Researcher: The target is a thioredoxin-like fold domain-containing protein from a marine sediment metagenome.

Target sequence: MAIQEKFDECYSIEDNQKALACLKEMVKHSSGSCRPKLVLLTQKNCVPCSEEKTLRKPDIASGVIQEVNIDSSEGLEIIAKNGIDNVPALLFLDCNNNLINPSV

Starting nanobody, numbered sequentially: EVQLVESGGGLVQTGDSLRLSCAASGSVLTNNLVAWFRQAPGKQRELVARVSADDDLLYADFAKVRFTISRDTAKQTVYLQMSSLRPEDTAVYYCAVVYGNRFYWGQGTQVTVSS

Modelled complex:
């Protein structure tokens, strides 16, 4: 899988900032009807969520990172499909909201 | 420590009703998002219904007519009243709560609907 191979390359980068930049480039340069995405899961009245949104503000404004509230249908779908345990959570998803995990 | 325990599952026939209960420790259900999810064999876990921190309700399309979620904060229990059950409702049903920015899950209760 081209997406899976590229994700594995990004994930192997030891520097977290460089690894995230790698994933952002995947999102920016993806095309077609089924594109990978970066999603920031948040909830209302959540101090760590507000801090993460501030940190990611340029990426949220550009649409490279999509903020999704856990109260929404999409947020609950992501939680259900992937067993997400906490917020904030920055997730790399396929177009069906399945978490993309590194290969074994 | 947050603990959630589901009960009320079982084997029933098409058209039957069941009420699932989820008992919570402490006061974790007060003013927090609480939800029921289900997972059928070979399928991904899916939302059934949730009650928001503000008591707003959201139902999955398959549940809108046949299922009712409710919360009793005095008893620290959330319920799922299921009616007109169908074989496709066969699944493990899980309750979940968001507390302290974390999701806590129960162990699940099996519902089996025979045709």

Modeller: No binder here has been made or tested; all structures and binding effects are predictions.

Researcher: Do V to K at position 98 and F to W at position 103, both in the binder's CDR3, help or hurt?

Modeller: They hurt badly in the prediction. V98 and F103 originally both touch the target's I70, and F103 also meets its I79 and D85. The variant has no reliable binding pose. A charge and a larger ring may fit poorly against this greasy patch.

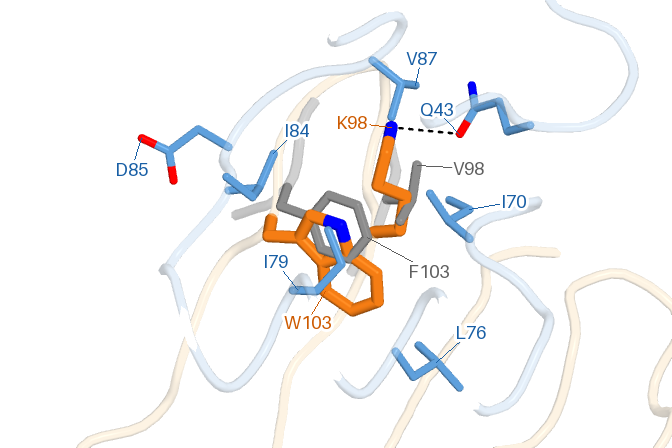
V98K and F103W near target I70, I79 and D85, with old side chains gray, new ones orange and target residues blue. Throughout, dashed lines are the polar contacts of just the one model drawn; some don't hold up in repeat predictions, and the text doesn't count them.

Researcher: Tell me whether G to D at position 100 with N to R at position 101 leaves binding better or worse.

Modeller: Neither; predicted binding is about equal, so the starting design stays. Position 100 makes no steady contact either way. R101 gives up asparagine's hydrogen bond to the target's Q43 but lies against its P48 and V87, keeping the backbone pairing with V87.

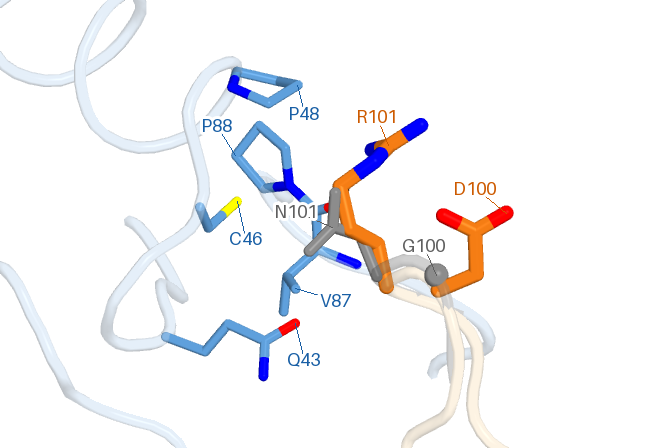
G100D and N101R near target Q43, P48 and V87.

Researcher: With V to L at position 98 and F to Y at position 103, would the complex be more or less stable?

Modeller: Much less stable, by prediction, with no dependable pose to inspect. Both edits enlarge residues that rest on the target's I70, so crowding is plausible, though I can't say which is responsible.

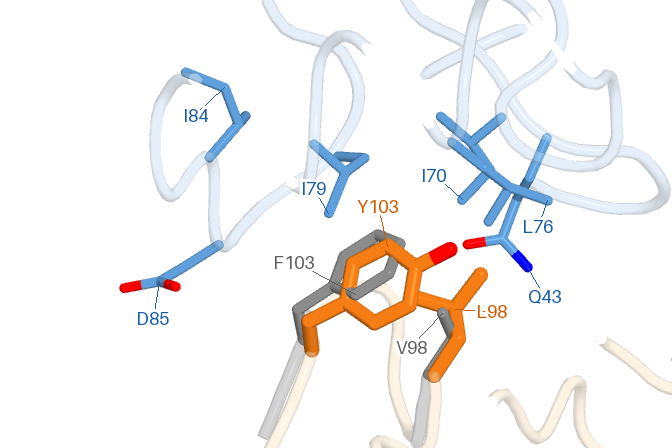
V98L and F103Y near target I70, I79 and D85.

Researcher: Does L to G at position 58, in CDR2, reduce affinity?

Modeller: Yes, predicted affinity falls. Leucine rests against S73 in a target helix, and glycine has no side chain to replace that contact. A salt bridge appears between binder D54 and target K44, but apparently doesn't compensate.

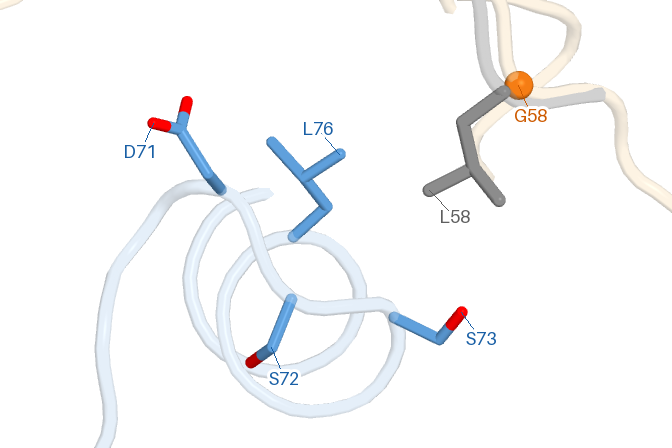
L58G near target S73 and L76.

Researcher: What is the net effect of F to I at position 103 alone?

Modeller: A predicted gain, making this the current lead. Isoleucine gives up the target's I70 and picks up I84, keeping I79 and the backbone pairing with D85. A compact, branched side chain may fit these hydrophobic residues better than a ring. Elsewhere, binder R50 gains a salt bridge to target D71, and binder G100's backbone bonds to target Q43.

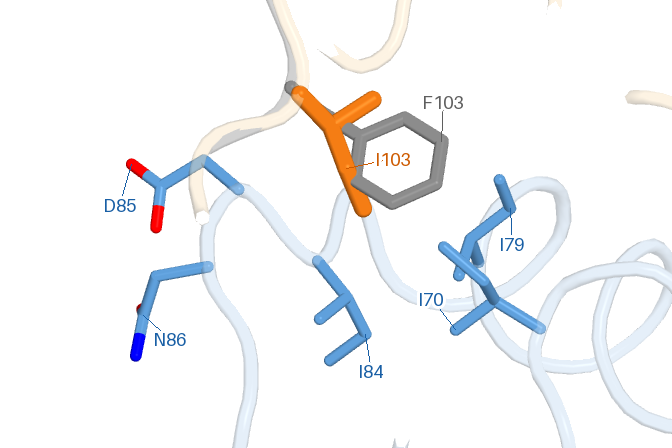
F103I near target I70, I79, I84 and D85.

Researcher: Do R to I at position 50, L to V at position 58 and I to F at position 103 help or hurt?

Modeller: They hurt greatly, and the prediction settles on no clear pose. Isoleucine in CDR2 cannot reproduce R50's hydrogen bond and salt bridge with the target's D71, and the favorable edit at 103 is undone. Either could contribute.

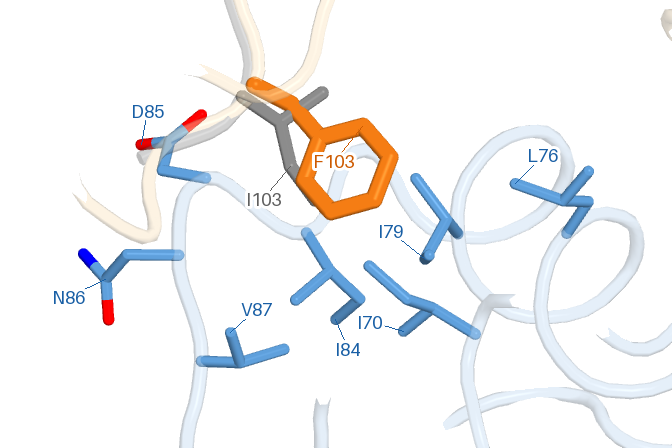
I103F near target I79, I84 and D85.

Researcher: Is binding better or worse with R to H at position 50, S to R at position 52 and I to V at position 103?

Modeller: Far worse, as modelled. H50 still touches the target's L76 but loses the bonds to D71, which R52 only grazes. The shorter V103 no longer reaches target I84, and binder residues 100 and 101 lose their hydrogen bonds to target Q43. Both CDR2 and CDR3 seem to loosen.

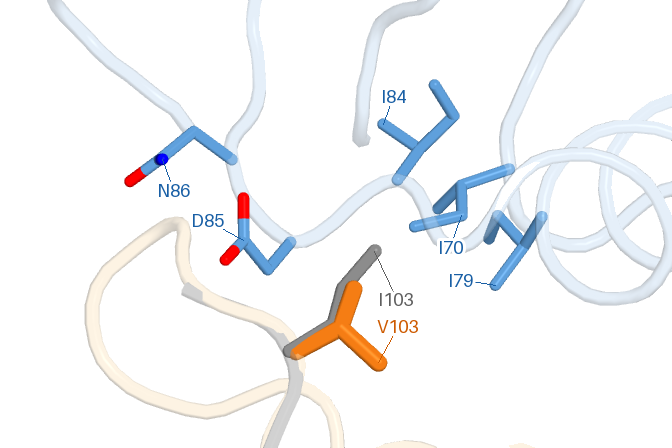
I103V near target I79, I84 and D85.

Researcher: Would R to K at position 50, S to K at position 52 and L to N at position 58 make the complex more or less stable?

Modeller: Much less stable is the prediction, with no trustworthy pose. Lysine keeps R50's charge, but charge near the target's D71 apparently isn't enough. S52 and L58 only brush the target in the current lead, so their contacts explain little.

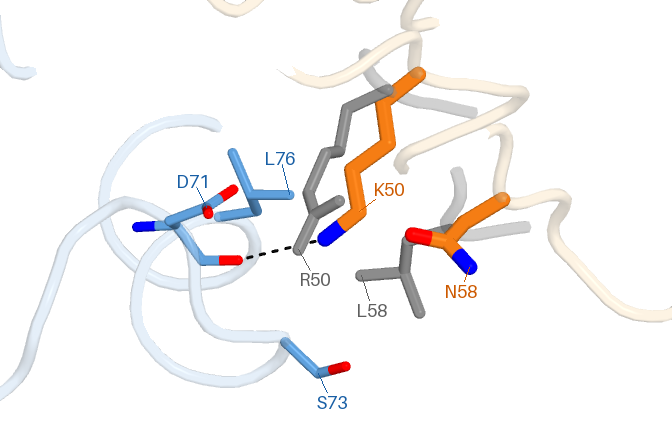
R50K and L58N near target D71, S73 and L76.

Researcher: Do L to F at position 29 and L to Q at position 33, in CDR1, reduce affinity?

Modeller: No, predicted affinity rises, and both edits enter the current lead. L33 merely rests against the target's D71, whereas glutamine's amide hydrogen-bonds to it and to the backbone of I70. That plausibly suits this polar spot. Position 29 makes no steady contact before or after, though its share isn't isolated.

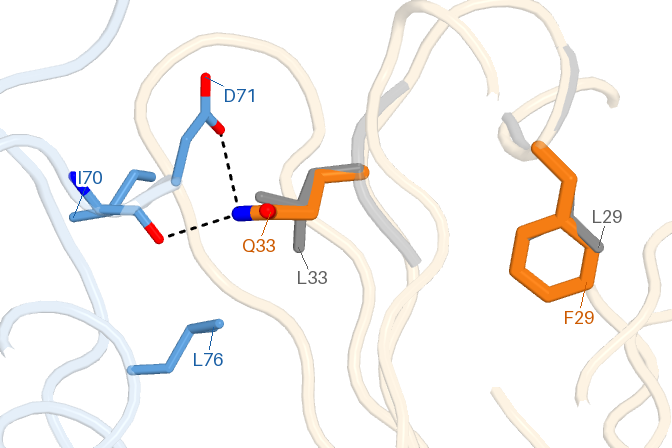
L29F and L33Q near target I70 and D71.

Researcher: What is the net effect of D to N at position 54 with N to E at position 101?

Modeller: Essentially none is predicted, so the current lead stays. D54 only skims the target's K44, leaving little to lose. E101 trades target Q43 and C46 for P48 while keeping the backbone pairing with V87, and binder R102 gains a salt bridge to target D85. These exchanges seem to balance.

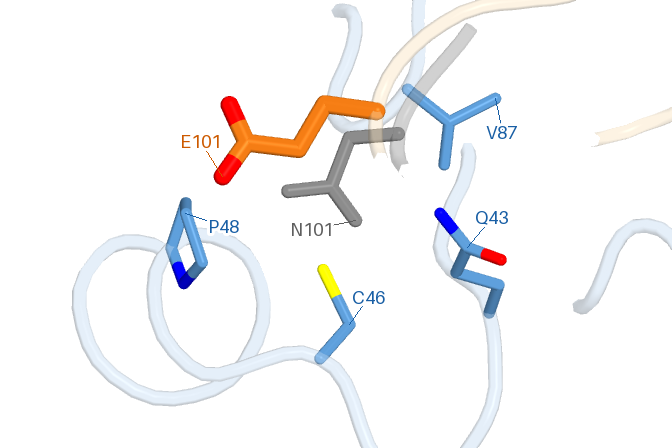
N101E near target Q43, C46, P48 and V87.

Researcher: Do V to F at position 98 and I to F at position 103 help or hurt?

Modeller: They hurt, in the prediction. F98 extends beyond the target's I70 to Q43 and V87, but F103 loses I84. The binder's Q33, N101 and W105 also lose hydrogen bonds to target I70, Q43 and I84, respectively. Despite some new contacts, the rings may push their neighbors out of place.

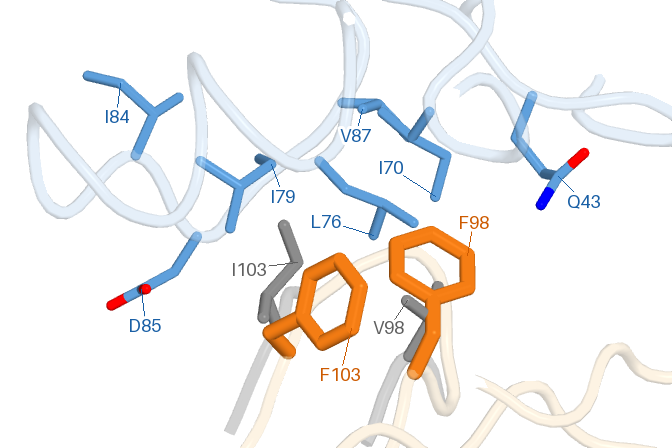
V98F and I103F near target Q43, I70, I84 and V87.

Researcher: Is binding better or worse with A to M at position 35, R to N at position 50 and N to L at position 101?

Modeller: Better, by prediction, and this becomes the current lead. M35 in CDR1 reaches the target's L76, which alanine doesn't. N50 keeps L76 but drops the bond to D71's backbone, so that bond is dispensable here. L101 exchanges target Q43 and C46 for P48. Binder L58 also settles onto L76, and I103 onto target V87. Fuller hydrophobic packing may explain the gain, though no single edit can claim it.

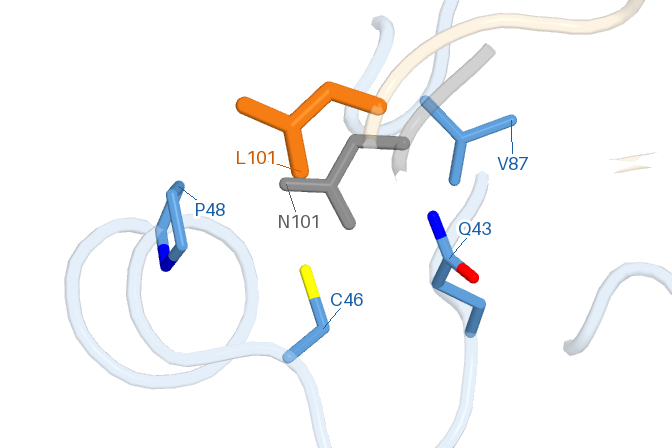
N101L near target Q43, C46, P48 and V87.

Researcher: With G to S at position 100 and I to Y at position 103, is the complex more or less stable?

Modeller: Far less stable, as computed, with no convincing pose. G100 bonds to the target's Q43 through its backbone, and I103 nestles among target I79, I84 and V87. Tyrosine may be too bulky and polar there, although serine could also disturb the loop.

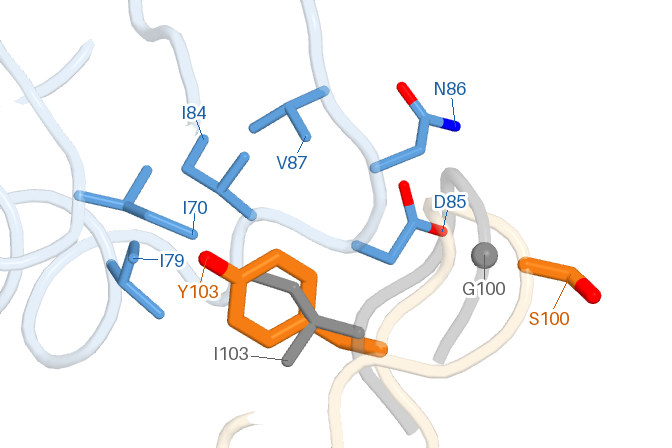
G100S and I103Y near target I79, I84 and V87.

Researcher: Do N to R at position 50 and I to F at position 103 reduce affinity?

Modeller: Yes, predicted affinity decreases. R50 regains the bond to target D71's backbone, and F103 adds target I70 and N86. However, binder Q33 loses its packing against I70, L58 leaves target L76, and R102 loses its bond to target D85's backbone. Gains at the edited positions seem to cost contacts elsewhere.

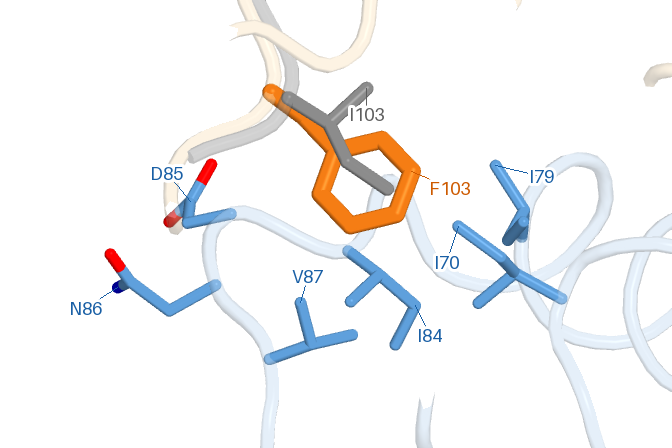
I103F near target I70, I79, N86 and V87.

Researcher: What is the net effect of S to T at position 52?

Modeller: Predicted binding hardly changes, so serine stays. Both residues only graze the target's D71, and the added methyl group finds no new partner.

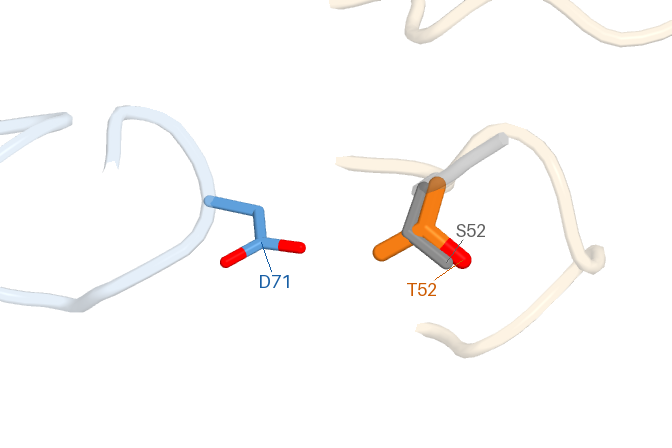
S52T near target D71.

Researcher: Do L to V at position 58 and L to Q at position 101 help or hurt?

Modeller: Neither, in the prediction, and the current lead stands. The shorter V58 draws back from the target's L76. Q101 keeps target P48 and the backbone pairing with V87, and also leans against V87. Position 101 appears to accept polar and nonpolar side chains alike.

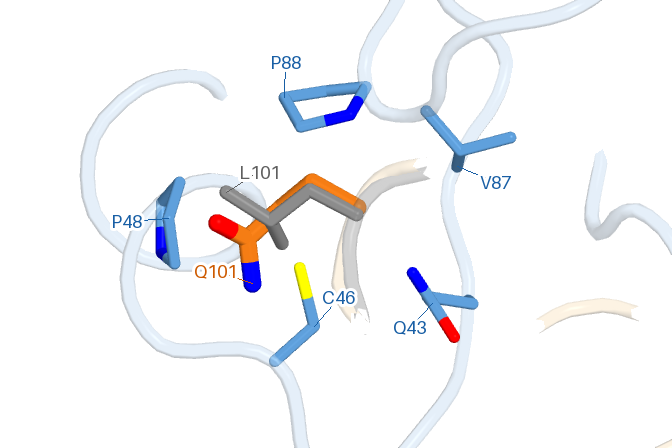
L101Q near target P48 and V87.

Researcher: Is binding better or worse with V to L at position 98 and L to M at position 101?

Modeller: Worse, as modelled. M101 keeps leucine's contacts. L98 still touches the target's I70 and adds Q43, but binder I103 loses target V87. Since position 101 seems tolerant, I suspect the extra bulk at 98, though it isn't isolated.

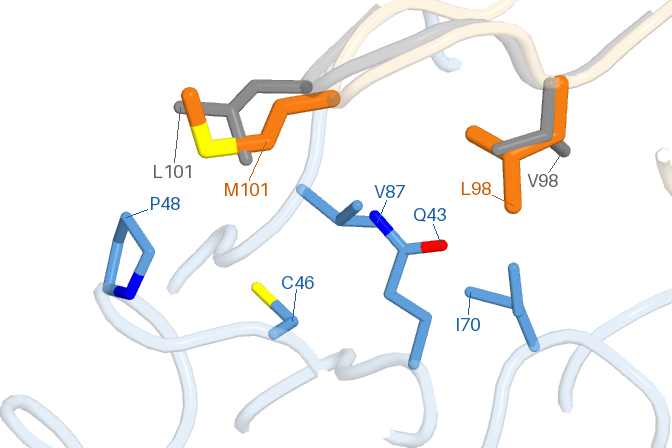
V98L and L101M near target Q43, P48, I70 and V87.

Researcher: Would Q to L at position 33 and I to F at position 103 make the complex more or less stable?

Modeller: Much less stable, by prediction. L33 touches the target's I70 but cannot hydrogen-bond to its backbone, and it loses D71. F103 adds target N86, yet binder L58 again leaves target L76 and R102 loses its bond to target D85's backbone. A lost polar anchor may compound an awkward ring.

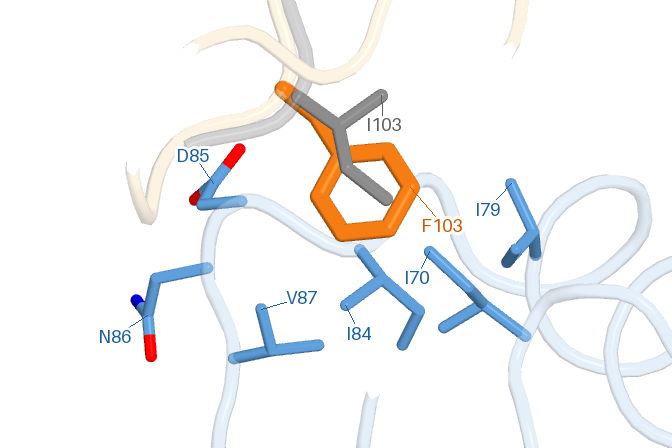
I103F near target I79, D85, N86 and V87.

Researcher: Do L to F at position 58 and R to K at position 102 reduce affinity?

Modeller: No, predicted affinity holds about steady, and neither edit is kept. F58 covers the target's S73 as well as L76, while K102 loses arginine's salt bridge and hydrogen bond with target D85. The effects may cancel, or both may be small.

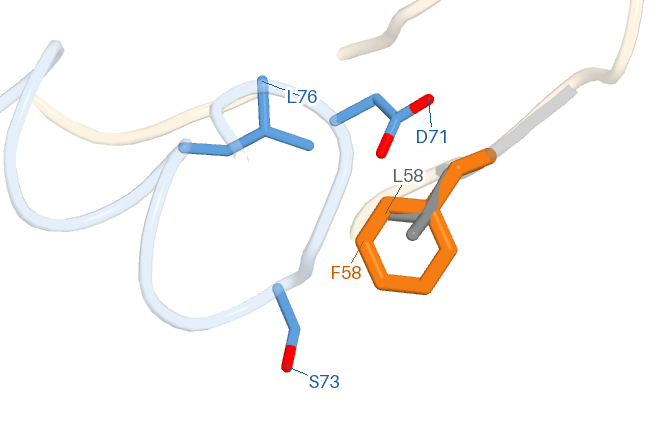
L58F near target S73 and L76.

Researcher: Which design is best overall, and what does this target want?

Modeller: The current lead, which is predicted to bind far better than the start. It carries F29, Q33, M35, N50, L101 and I103.

Final sequence: EVQLVESGGGLVQTGDSLRLSCAASGSVFTNNQVMWFRQAPGKQRELVANVSADDDLLYADFAKVRFTISRDTAKQTVYLQMSSLRPEDTAVYYCAVVYGLRIYWGQGTQVTVSS

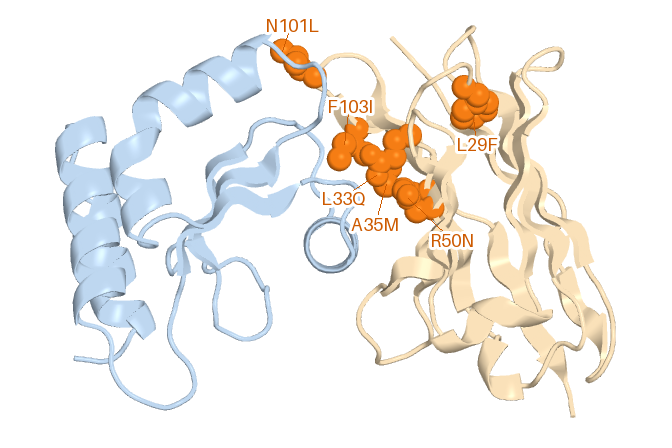
The final complex, with the target pale blue, the binder pale orange and side chains that differ from the start as orange spheres.

Modeller: The predictions favor a CDR3 that pairs its backbone with the target's D85 and V87 and presents compact hydrophobic side chains: valine at 98 against target I70, and isoleucine at 103 against target I79, I84 and V87. Position 101 is permissive, with its backbone pairing preserved across varied side chains.

They also favor glutamine at binder position 33, beside target I70 and D71, and packing around target L76 from binder M35, L47, N50 and L58. The binder's framework completes the interface, with F37, Q44, R45 and W105 along the target's stretch from I79 to I84.

The predictions argue against glycine at 58, anything larger than valine at 98, and aromatic rings at 103, although the evidence against bulk at 98 comes only from combined edits. Extra contacts at one position seem worthwhile only when its neighbors keep theirs.